Minibinder against a Photobacterium peptidase C39-like protein

The target is a peptidase C39-like domain-containing protein from Photobacterium. The binder is a helical minibinder of 94 residues. Poses and verdicts here were all computed, none measured, so the binding effects are plausible predictions and no more.

Target sequence: MSNFTDYNNIQQSTENSCGAFAVNACLCQLQLNVKKSIKSLDEGNLVNGYTSTAQEVDLTANSDKKKAAENTYKVTGNLTIDFPQHTATYYAFNSSKQNAPSAMCKTAYEFNGQNGNKINLYYTTGASAIFSSVNQSTNQGFTNNLFDTEKSLINGINNNIQVTETSEYSVPTNSDVHLLLVQHTGGMHWFSVCADTKDTCNIYDPGTGTVYDVSNDKLNQQSSIRLNNVDYTMPGLWILLKK
Starting binder sequence: SKSSQFSKEDREEMIRELRENAGNPAKVVAIVAHFLFFFSGSGGLTDEELIELYSEMLDAMDAQPDDARDSEAYRAVREMLAAQLEQLKERARQ

Folding the sequences together gives this model.
């Protein structure tokens, strides 16, 4: 197995840290084997505390890849959005500590030389409909839905990060990688995906620490996949990362 | 970390919200979508309790009128919910 080798047998440290492991695996696959100091994403008018401590993430060849991902999670699981004038503001990723798409984009942006045109978020109509249904406030003081909030956060990272509607998922080609959003009984989850042969791809699942060989047909234009006896649904959102 | 788990009290609150909003398809879909993505699965519910909760959510969705059930959000959320419920039932039989 020549893909995701730095993360084979590296299992996520906690239930909600999958995205941190997935994004670091993608960065290593892109040969971005560097050490970076990264910070939490915010909307610019939020609590200053979480932006005051940078986290060192070491993806160099001999680094402890599990520790590096644990440090990434201190950034990706700590996305906080509070409007200063609202006491009942709700943002689903704040309360869940799960890795938001915007946090994935932020991490990739920091590592890829702060180059937004190497990051593209794709979504289907179904995914946008689902995330737009999730209300961000229970009191009328916050009217944005989850999807609009995430798009705003991504645009705030760098406006060259494209957010593009498309019809169906397809596996990455060439040296590109995907962060693929999936959902299972434990909630939201992230896979790392890269091409292997013309007909196969590799999936790193942080939940098992395993890199799987998968026929492209199991993913291309599908809304679900059975992997390791678990049924995952694919709501239709993924992040393409390029070298 | 602490207090991030979905408690029995949180489950009871969600079921009450589903029942109180049964006449509003958009709110029912939103409540179910929120749960499916942001419930960690840790800390409190057995597979049997999850089966009961997912069955309540599916019942609430299936009680919606036909025109509400044609929306993209409804269809996508229901498909995910039904798939997860079947997986839980299969796991519980083992």
């Amino acid at each position: 197995m020549s893909n995701f080798t730095d993360y084979n047998n590296i299992q996520q440290s906690t239930e909600n840290s999958c995205g941190a492991f997935a994004v670091n695996a993608c960065l290593c696959q892109l040969q971005l084997n560097v050490k970076k100091s990264i910070k939490s994403l915010d909307e610019g008018n939020l609590v200053n505390g979480y932006t005051s401590t940078a986290q060192e993430v070491d993806l160099t060849a001999n680094s402890d890849k599990k520790k590096a991902a644990e440090n990434t999670y201190k950034v990706t699981g700590n996305l906080t959005i509070d409007f200063p004038q609202h006491t009942a503001t709700y943002y689903a990723f704040n309360s869940s500590k799960q890795n938001a798409p915007s946090a994935m984009c932020k991490t990739a942006y920091e590592f890829n030389g702060q180059n937004g045109n190497k990051i593209n978020l794709y979504y289907t109509t179904g995914a946008s409909a689902i995330f737009s249904s999730v209300n961000q406030s229970t009191n009328q003081g916050f009217t944005n839905n989850l999807f609009d909030t995430e798009k705003s956060l991504i645009n705030g990272i760098n406006n060259n990060i494209q957010v593009t509607e498309t019809s169906e998922y397809s596996v990455p080609t060439n040296s590109d990688v995907h962060l693929l959003l999936v959902q299972h009984t434990g909630g939201m989850h992230w896979f790392s995906v890269c091409a292997d042969t013309k007909d196969t791809c590799n999936i790193y699942d942080p939940g098992t620490g395993t890199v799987y060989d998968v026929s492209n047909d199991k993913l291309n234009q599908q809304s679900s996949i059975r992997l390791n006896n678990v049924d995952y649904t694919m709501p239709g959102l993924w992040i393409l990362l390029k070298k | 970390s602490k207090s991030s788990q979905f408690s029995k009290e949180d489950r009871e609150e969600m079921i009450r919200e589903l029942r109180e909003n049964a006449g509003n398809p958009a709110k029912v879909v939103a409540i179910v979508a929120h749960f499916l993505f942001f419930f960690s699965g840790s800390g409190g519910l057995t597979d049997e309790e999850l089966i009961e909760l997912y069955s309540e959510m599916l019942d609430a969705m299936d009680a919606q009128p036909d025109d509400a059930r044609d929306s993209e959000a409804y269809r996508a959320v229901r498909e995910m919910l039904a798939a997860q419920l079947e997986q839980l039932k299969e796991r519980a039989r083992q």

The site on the target is mixed. Tyr90, Phe93, Ile130, Phe131 and Met188 offer apolar or aromatic surface, Thr125, Gln183 and Thr185 are polar, and Arg226 and Asp231 carry charge. In the starting design, helix 2 of the binder set Phe37 against Ile130, Phe131 and Met188, with Phe38 nearby on Phe93. Helix 5 lay alongside, running from Glu72 near Thr125 to Leu88 on Thr185. Each round edited the best design so far, which was replaced only when a variant was predicted to bind better.

1. Round 1 put leucine in place of Ala30 and tyrosine in place of Phe37, both in helix 2, and asparagine in place of Ala73 in helix 5. I'd call the trio a heavy loser for binding the target, predicted far worse, so the starting design stayed the best design so far. Phe37 had packed on the target's Ile130, Phe131, Gln183, Met188 and Pro235, and Ala73 on Ala129, while Ala30 only grazed Ser133. The variant's modelled pose was too uncertain to read new contacts. Polar groups at 37 and 73 may have suited these largely apolar neighbours poorly, but the edits can't be separated.

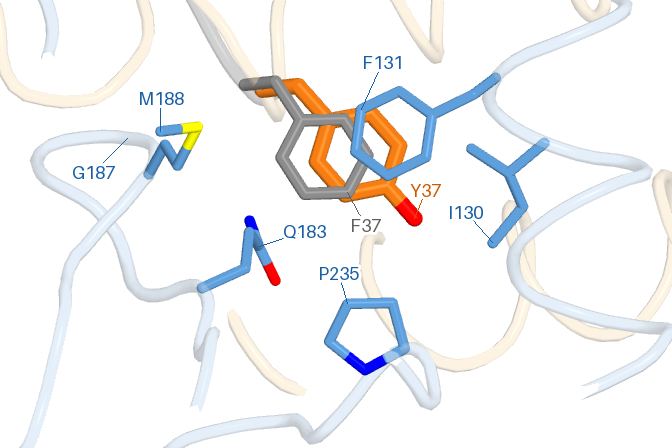
Tyrosine (orange) in place of Phe37 (gray), laid onto the earlier design's pose, with the target's Ile130, Phe131, Gln183, Gly187, Met188 and Pro235 in blue. Here and below, any dashes link polar atoms that lie close in one sampled model; the text goes by what most predictions agree on, which may be fewer bonds.

2. Round 2 put asparagine in place of Gln84 and glutamate in place of Arg91, both in helix 5. With these edits, the binder may well bind the target more avidly, by prediction, and the pair became the best design so far. Gln84 had packed on the target's His184 and Thr185; Asn84 kept Thr185 and hydrogen-bonded to Gln183. Arg91 had only grazed Thr185, and Glu91 held no steady contact. The pose also shifted, and the binder's Gln87 gained Thr185 and a hydrogen bond to the backbone of Asp231. The smaller amide may have suited this polar patch, though the shift clouds the credit.

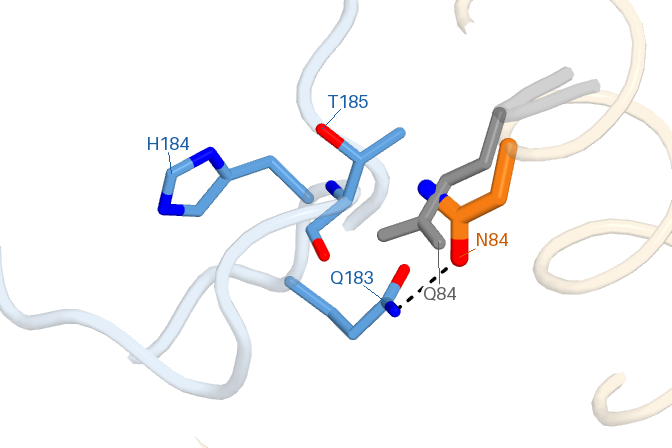
Asparagine in place of Gln84, near the target's Gln183, His184 and Thr185.

3. Round 3 put asparagine in place of Gln5 in the first loop, leucine in place of Met14 in helix 1, and glycine in place of Ala30 in helix 2. If all three are made, the binder is predicted to bind the target better, and they were carried forward into the best design so far. The contacts explain little: Asn5 just reached the target's Ser95, Leu14 packed on Tyr90 as Met14 had, and Gly30 made only light contact around Ser133 to Ser137. Glycine's small size may have let the helix sit closer there.

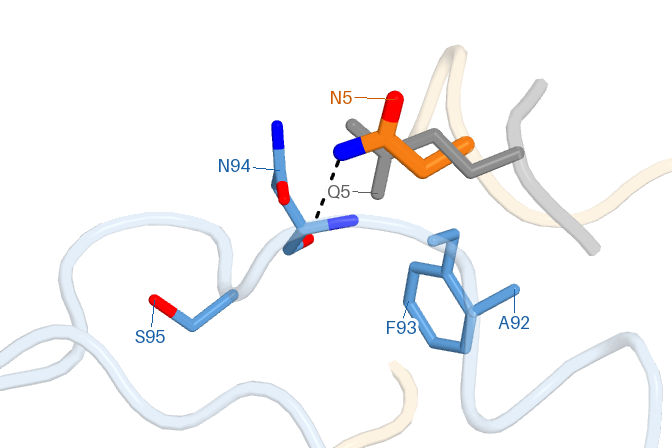
Asparagine in place of Gln5, near the target's Ala92, Phe93, Asn94 and Ser95.

4. Round 4 put methionine in place of Leu14, leucine in place of Ser40 in the loop after helix 2, and serine in place of Asn84. I'd call the set a loser for binding the target, predicted worse, and the best design so far stood. Met14 lost Tyr90. Ser40 had hydrogen-bonded to the target's Glu15 and Asn16, whereas Leu40 packed on Gln98. Ser84 kept the hydrogen bond to Gln183 but not the packing on Thr185. Trading a polar side chain for a greasy one beside Glu15 and Asn16 may have cost something, as may the other two edits.

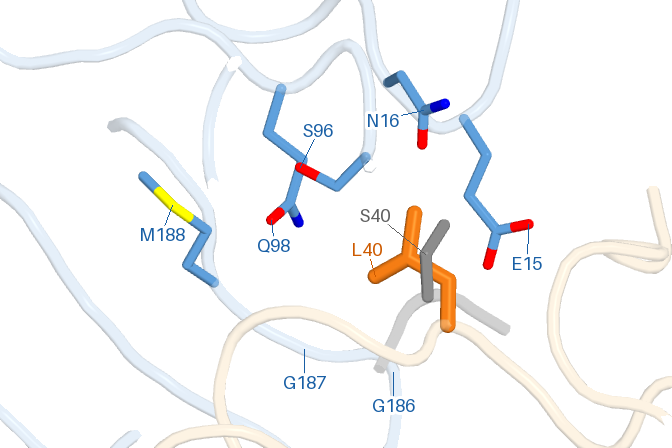
Leucine in place of Ser40, near the target's Glu15, Asn16, Ser96, Gln98, Gly186, Gly187 and Met188.

5. Round 5 put methionine in place of Leu36 in helix 2 and aspartate in place of Glu72 in helix 5. With these edits, the binder may well bind the target less avidly, by prediction, and the best design so far was kept. Glu72 had packed on and hydrogen-bonded to the target's Thr125; Asp72 made only light contact there, perhaps because it is shorter. At 36, light contacts gave way to a hydrogen bond from the binder's backbone to Gln183. Phe38 also gained Tyr91, and Ser42 gained hydrogen bonds to Glu15, so not every change pointed downward.

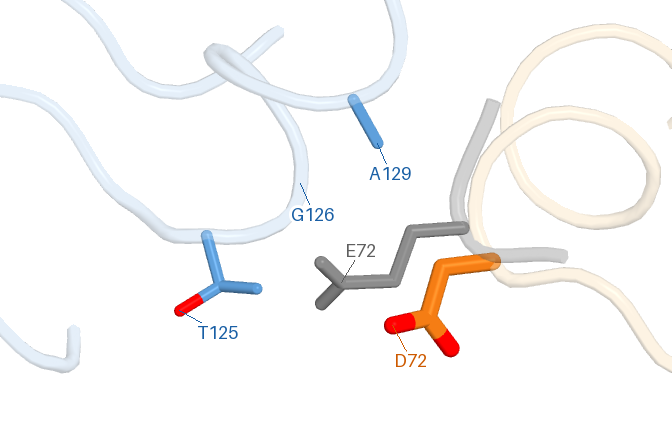
Aspartate in place of Glu72, near the target's Thr125, Gly126 and Ala129.

6. Round 6 put tryptophan in place of both Phe35 and Phe37 in helix 2. If both are made, the binder is predicted to bind the target worse, and the best design so far was unchanged. Phe37 had packed on the target's Ile130, Phe131 and Met188, with its backbone hydrogen-bonded to Gln98. Trp37 kept Phe131 and Met188 and added Leu181 and Pro235, but lost Ile130 and the Gln98 bond. Trp35 lost a light touch on Tyr90. The extra bulk may have fitted poorly, though the pair can't be split.

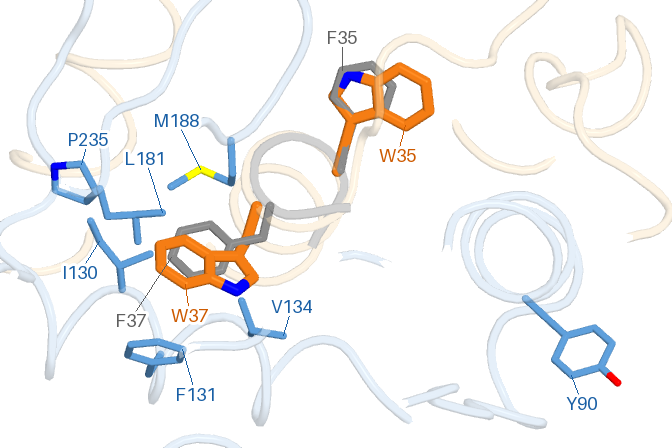
Tryptophan in place of Phe37 and Phe35, near the target's Tyr90, Ile130, Phe131, Val134, Leu181, Met188 and Pro235.

7. Round 7 put methionine in place of His34 and leucine in place of Phe37, both in helix 2. I'd call the pair neutral for binding the target, as predicted, so it was not carried forward. Met34 kept the target's Phe83 and Ser137 but lost Tyr91 and Val134. Leu37 kept Phe131 and Met188, lost Ile130 and the backbone bond to Gln98, and gained a backbone-to-backbone bond with Met188. The pose shifted, bringing the binder's Lys27 onto Thr138. Leucine is also apolar, which may be why it was tolerated.

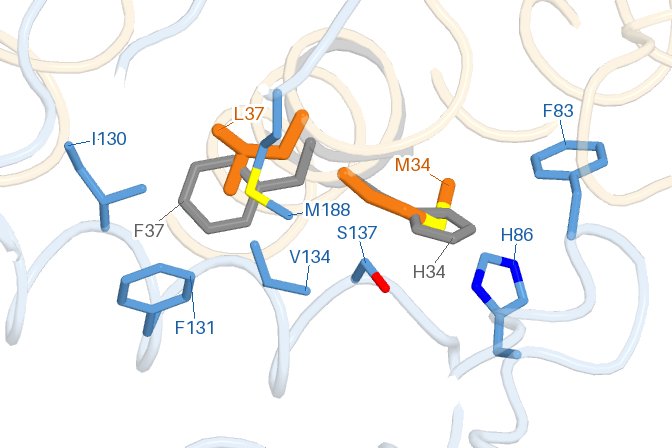
Leucine in place of Phe37 and methionine in place of His34, near the target's Phe83, His86, Ile130, Phe131, Val134, Ser137 and Met188.

8. Round 8 put aspartate in place of Glu17 in helix 1 and methionine in place of Glu72 in helix 5. With these edits, the binder may well bind the target just as before, by prediction, and the best design so far held. Asp17 hydrogen-bonded to the target's Tyr90 and Tyr91, which Glu17 had not. Met72 gave up the hydrogen bond to Thr125 but packed on Thr125, Gly126 and Ala129. Phe37 lost its backbone bond to Gln98. Added packing may have offset the lost polar contacts.

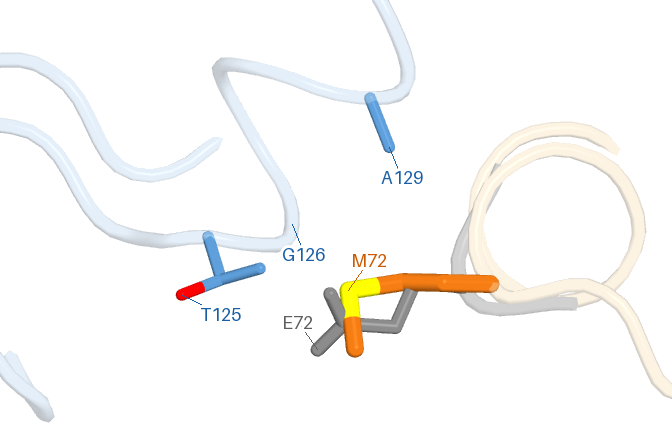
Methionine in place of Glu72, near the target's Thr125, Gly126 and Ala129.

9. Round 9 put leucine in place of Ala33 in helix 2 and valine in place of Glu72. If both are made, the binder is predicted to bind the target far worse, and the best design so far was retained. Ala33 had lightly touched the target's Ile130, Ser133 and Val134, and Glu72 had held Thr125. The new pose could not be trusted, so its contacts are unknown. Leucine may simply have been too big for the space at 33, but valine at 72 shares the suspicion.

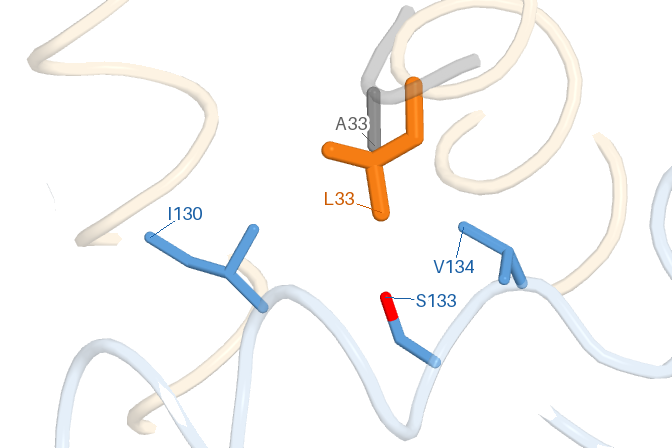
Leucine in place of Ala33, near the target's Ile130, Ser133 and Val134.

10. Round 10 put arginine in place of Ala83 and isoleucine in place of Glu90, both in helix 5. I'd call the pair neutral for binding the target, by prediction, and the best design so far remained. Arg83 gained a salt bridge with the target's Asp231 and hydrogen bonds to Ser224 and Thr233. Ile90 lost the salt bridge Glu90 had made with Arg226. One charge pairing gained for one lost may account for the level result.

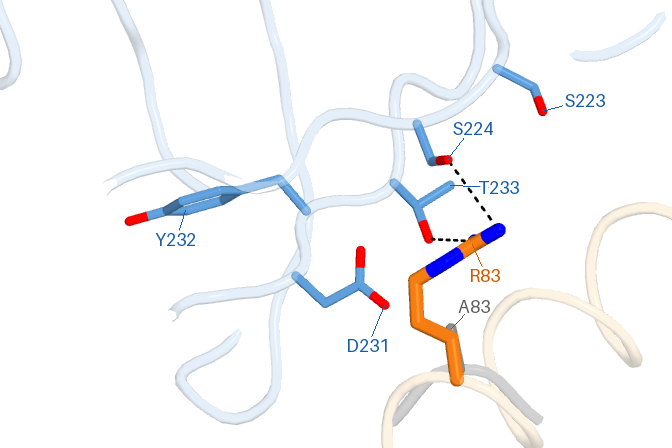
Arginine in place of Ala83, near the target's Ser223, Ser224, Asp231, Tyr232 and Thr233.

11. Round 11 put valine in place of Phe6 in the first loop and leucine in place of Ile31 in helix 2. With these edits, the binder may well bind the target just as before, by prediction, and the best design so far did not change. Val6 lost Phe6's packing on the target's Tyr90, while Leu31 still packed on Ser137, as its close relative isoleucine had. Lys27 now packed on Ser137 too, which may have made up for the loss.

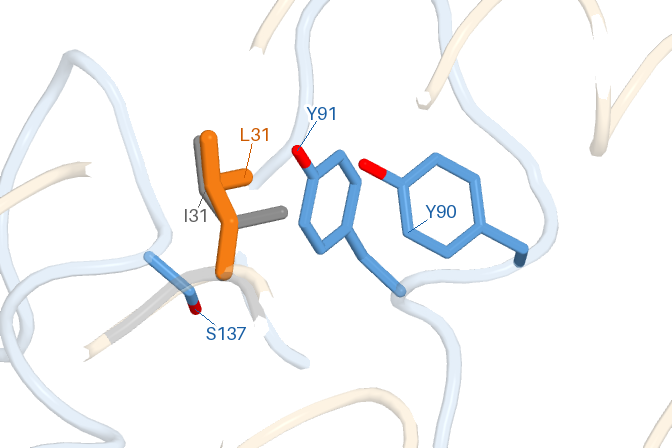
Leucine in place of Ile31, near the target's Tyr90, Tyr91 and Ser137.

12. Round 12 put alanine in place of Gly41 in the loop after helix 2, glutamine in place of Glu72, and valine in place of Met80 in helix 5. If all three are made, the binder is predicted to bind the target equally well, and the best design so far carried on. Ala41 lost backbone hydrogen bonds to the target's Glu15 and Gly186. Gln72 kept the bond to Thr125 and also packed on Gly126 and Ala129. The smaller Val80 kept Gln183 but lost Ile130 and Thr233. Phe38 gained Phe131 and Val134, so gains and losses may have cancelled.

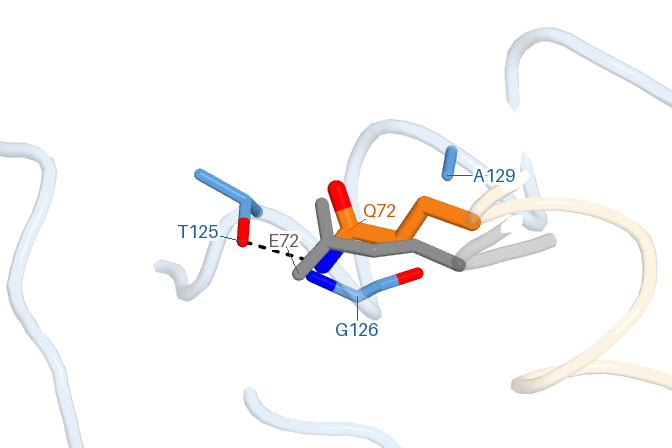
Glutamine in place of Glu72, near the target's Thr125, Gly126 and Ala129.

13. Round 13 put valine in place of Glu17, tyrosine in place of Phe38 in helix 2, and tyrosine in place of Glu72. I'd call the trio a heavy loser for binding the target, predicted far worse, and the best design so far was left alone. Phe38 had packed on the target's Phe83, with its backbone bonded to Gln98; Tyr38 packed on Phe93 instead. Tyr72 kept Thr125 without the hydrogen bond, and Val17 gained Tyr90. The pose shifted. An added hydroxyl may have suited the aromatic surroundings of 38 badly, but no edit was isolated.

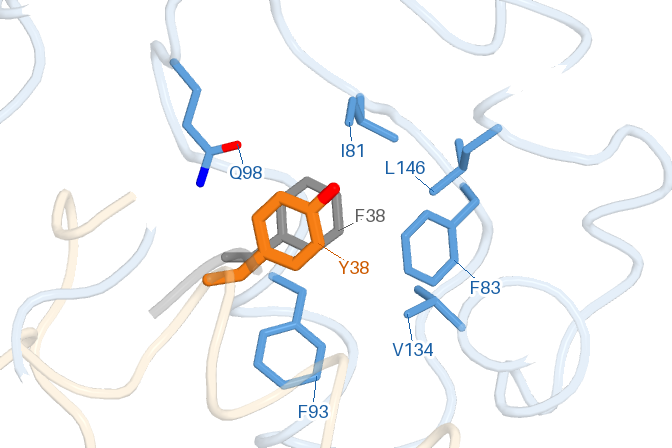
Tyrosine in place of Phe38, near the target's Ile81, Phe83, Phe93, Gln98, Val134 and Leu146.

14. Round 14 put alanine in place of Ser40 and tyrosine in place of Glu79 in helix 5. With these edits, the binder may well bind the target more avidly, by prediction, and the pair became the best design so far. Ala40 gave up the hydrogen bonds to the target's Glu15 and Asn16 for light contact with His184 to Gly187. Glu79 had hydrogen-bonded to Ser223; Tyr79 packed on Ser223, Ser224 and Thr233 and hydrogen-bonded to Ser224. Tyrosine, both aromatic and polar, may suit that patch. Phe37 and Phe39 also gained contacts, so the credit stays shared.

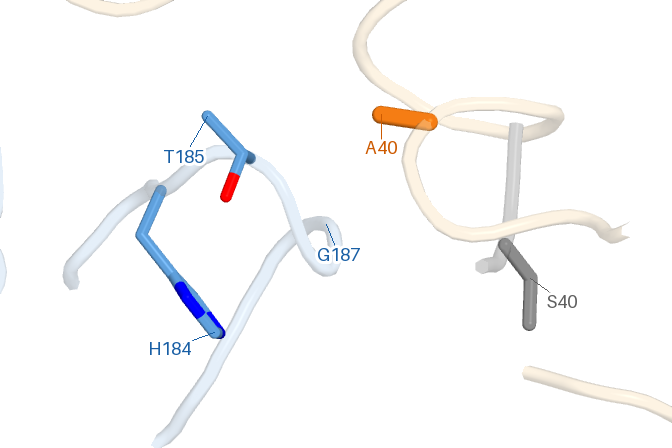
Alanine in place of Ser40, with the old binder laid onto the new pose, near the target's His184, Thr185 and Gly187.

15. Round 15 put methionine in place of Leu14, alanine in place of Gly30, and glutamine in place of Asn84. If all three are made, the binder is predicted to bind the target far worse, and the best design so far was kept. Met14 still packed on the target's Tyr90, and Gln84 packed on His184 and Thr185 and bonded to the backbone of His184, losing Gln183. Elsewhere, Phe6 lost Tyr90, Lys27 lost its hydrogen bond to Asn139, and His34 lost Ser137. These losses hardly explain so large a drop.

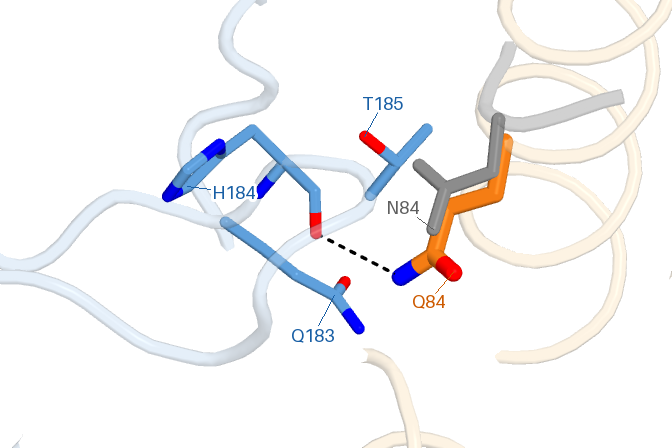
Glutamine in place of Asn84, near the target's Gln183, His184 and Thr185.

16. Round 16 put glycine in place of Leu14, histidine in place of Phe37, and aspartate in place of Glu72. I'd call the trio a heavy loser for binding the target, predicted far worse, and it was not carried forward. Leu14 had packed on the target's Tyr90, Phe37 on Ile130, Phe131, Val134 and Met188, and Glu72 on Thr125, Gly126 and Ala129. No dependable pose emerged to show what replaced them. Losing apolar side chains at 14 and 37 may have hurt, in shares that can't be told apart.

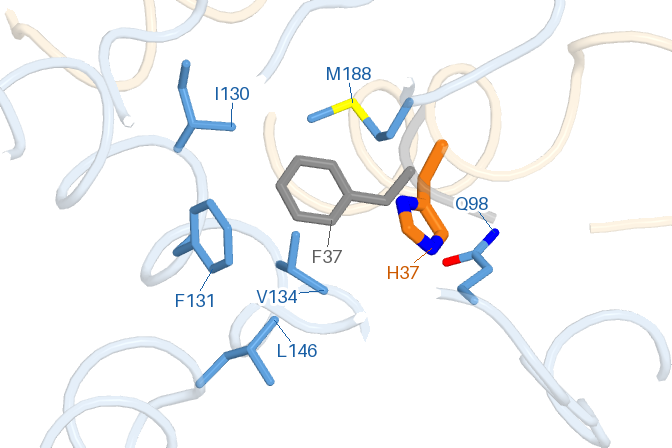
Histidine in place of Phe37, laid onto the earlier design's pose, near the target's Gln98, Ile130, Phe131, Val134, Leu146 and Met188.

The overall best was the design from round 14, predicted to bind far better than the starting design.

Final binder sequence: SKSSNFSKEDREELIRELRENAGNPAKVVGIVAHFLFFFAGSGGLTDEELIELYSEMLDAMDAQPDDARDSEAYRAVRYMLAANLEQLKEEARQ

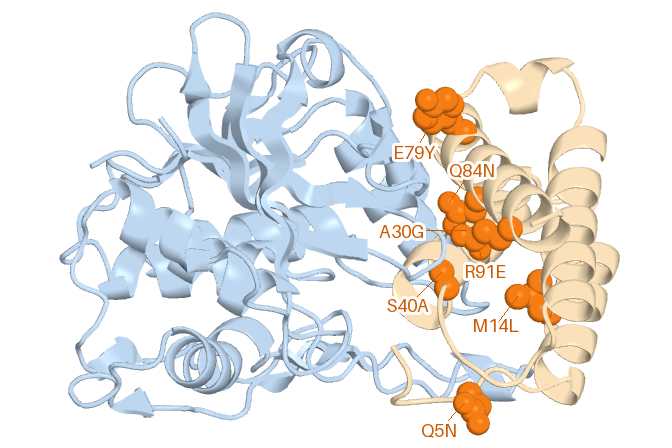
The whole final complex, with the target in pale blue, the binder in pale orange, and the side chains that differ from the start as orange spheres.

What this target wants from a binder, as far as the predictions go, is an apolar core on helix 2 with polar contacts along helix 5. Position 37, facing Ile130, Phe131 and Met188, favors phenylalanine; leucine was tolerated, while tyrosine, tryptophan and histidine appeared only in losing sets. Phenylalanine is also the safer choice at 38, though tyrosine was tried there just once, in company. Small residues look wise at 30 and 33, where the helix runs close to Ser133 and Val134, and leucine at 14 fared better than methionine or glycine, always alongside other edits.

On helix 5, position 72 by Thr125 accepted glutamate, glutamine or methionine, but aspartate, valine and tyrosine came only with losses. Asparagine at 84, near Gln183 and Thr185, and tyrosine at 79, near Ser224, were both part of predicted gains. At 40, alanine came with a gain and leucine with a loss. Charge should oppose charge: an acid near Arg226 or a base near Asp231. The predictions advise against extra bulk on the close face of helix 2 and polar swaps in its apolar core, but since every round combined edits, each lesson deserves a test on its own.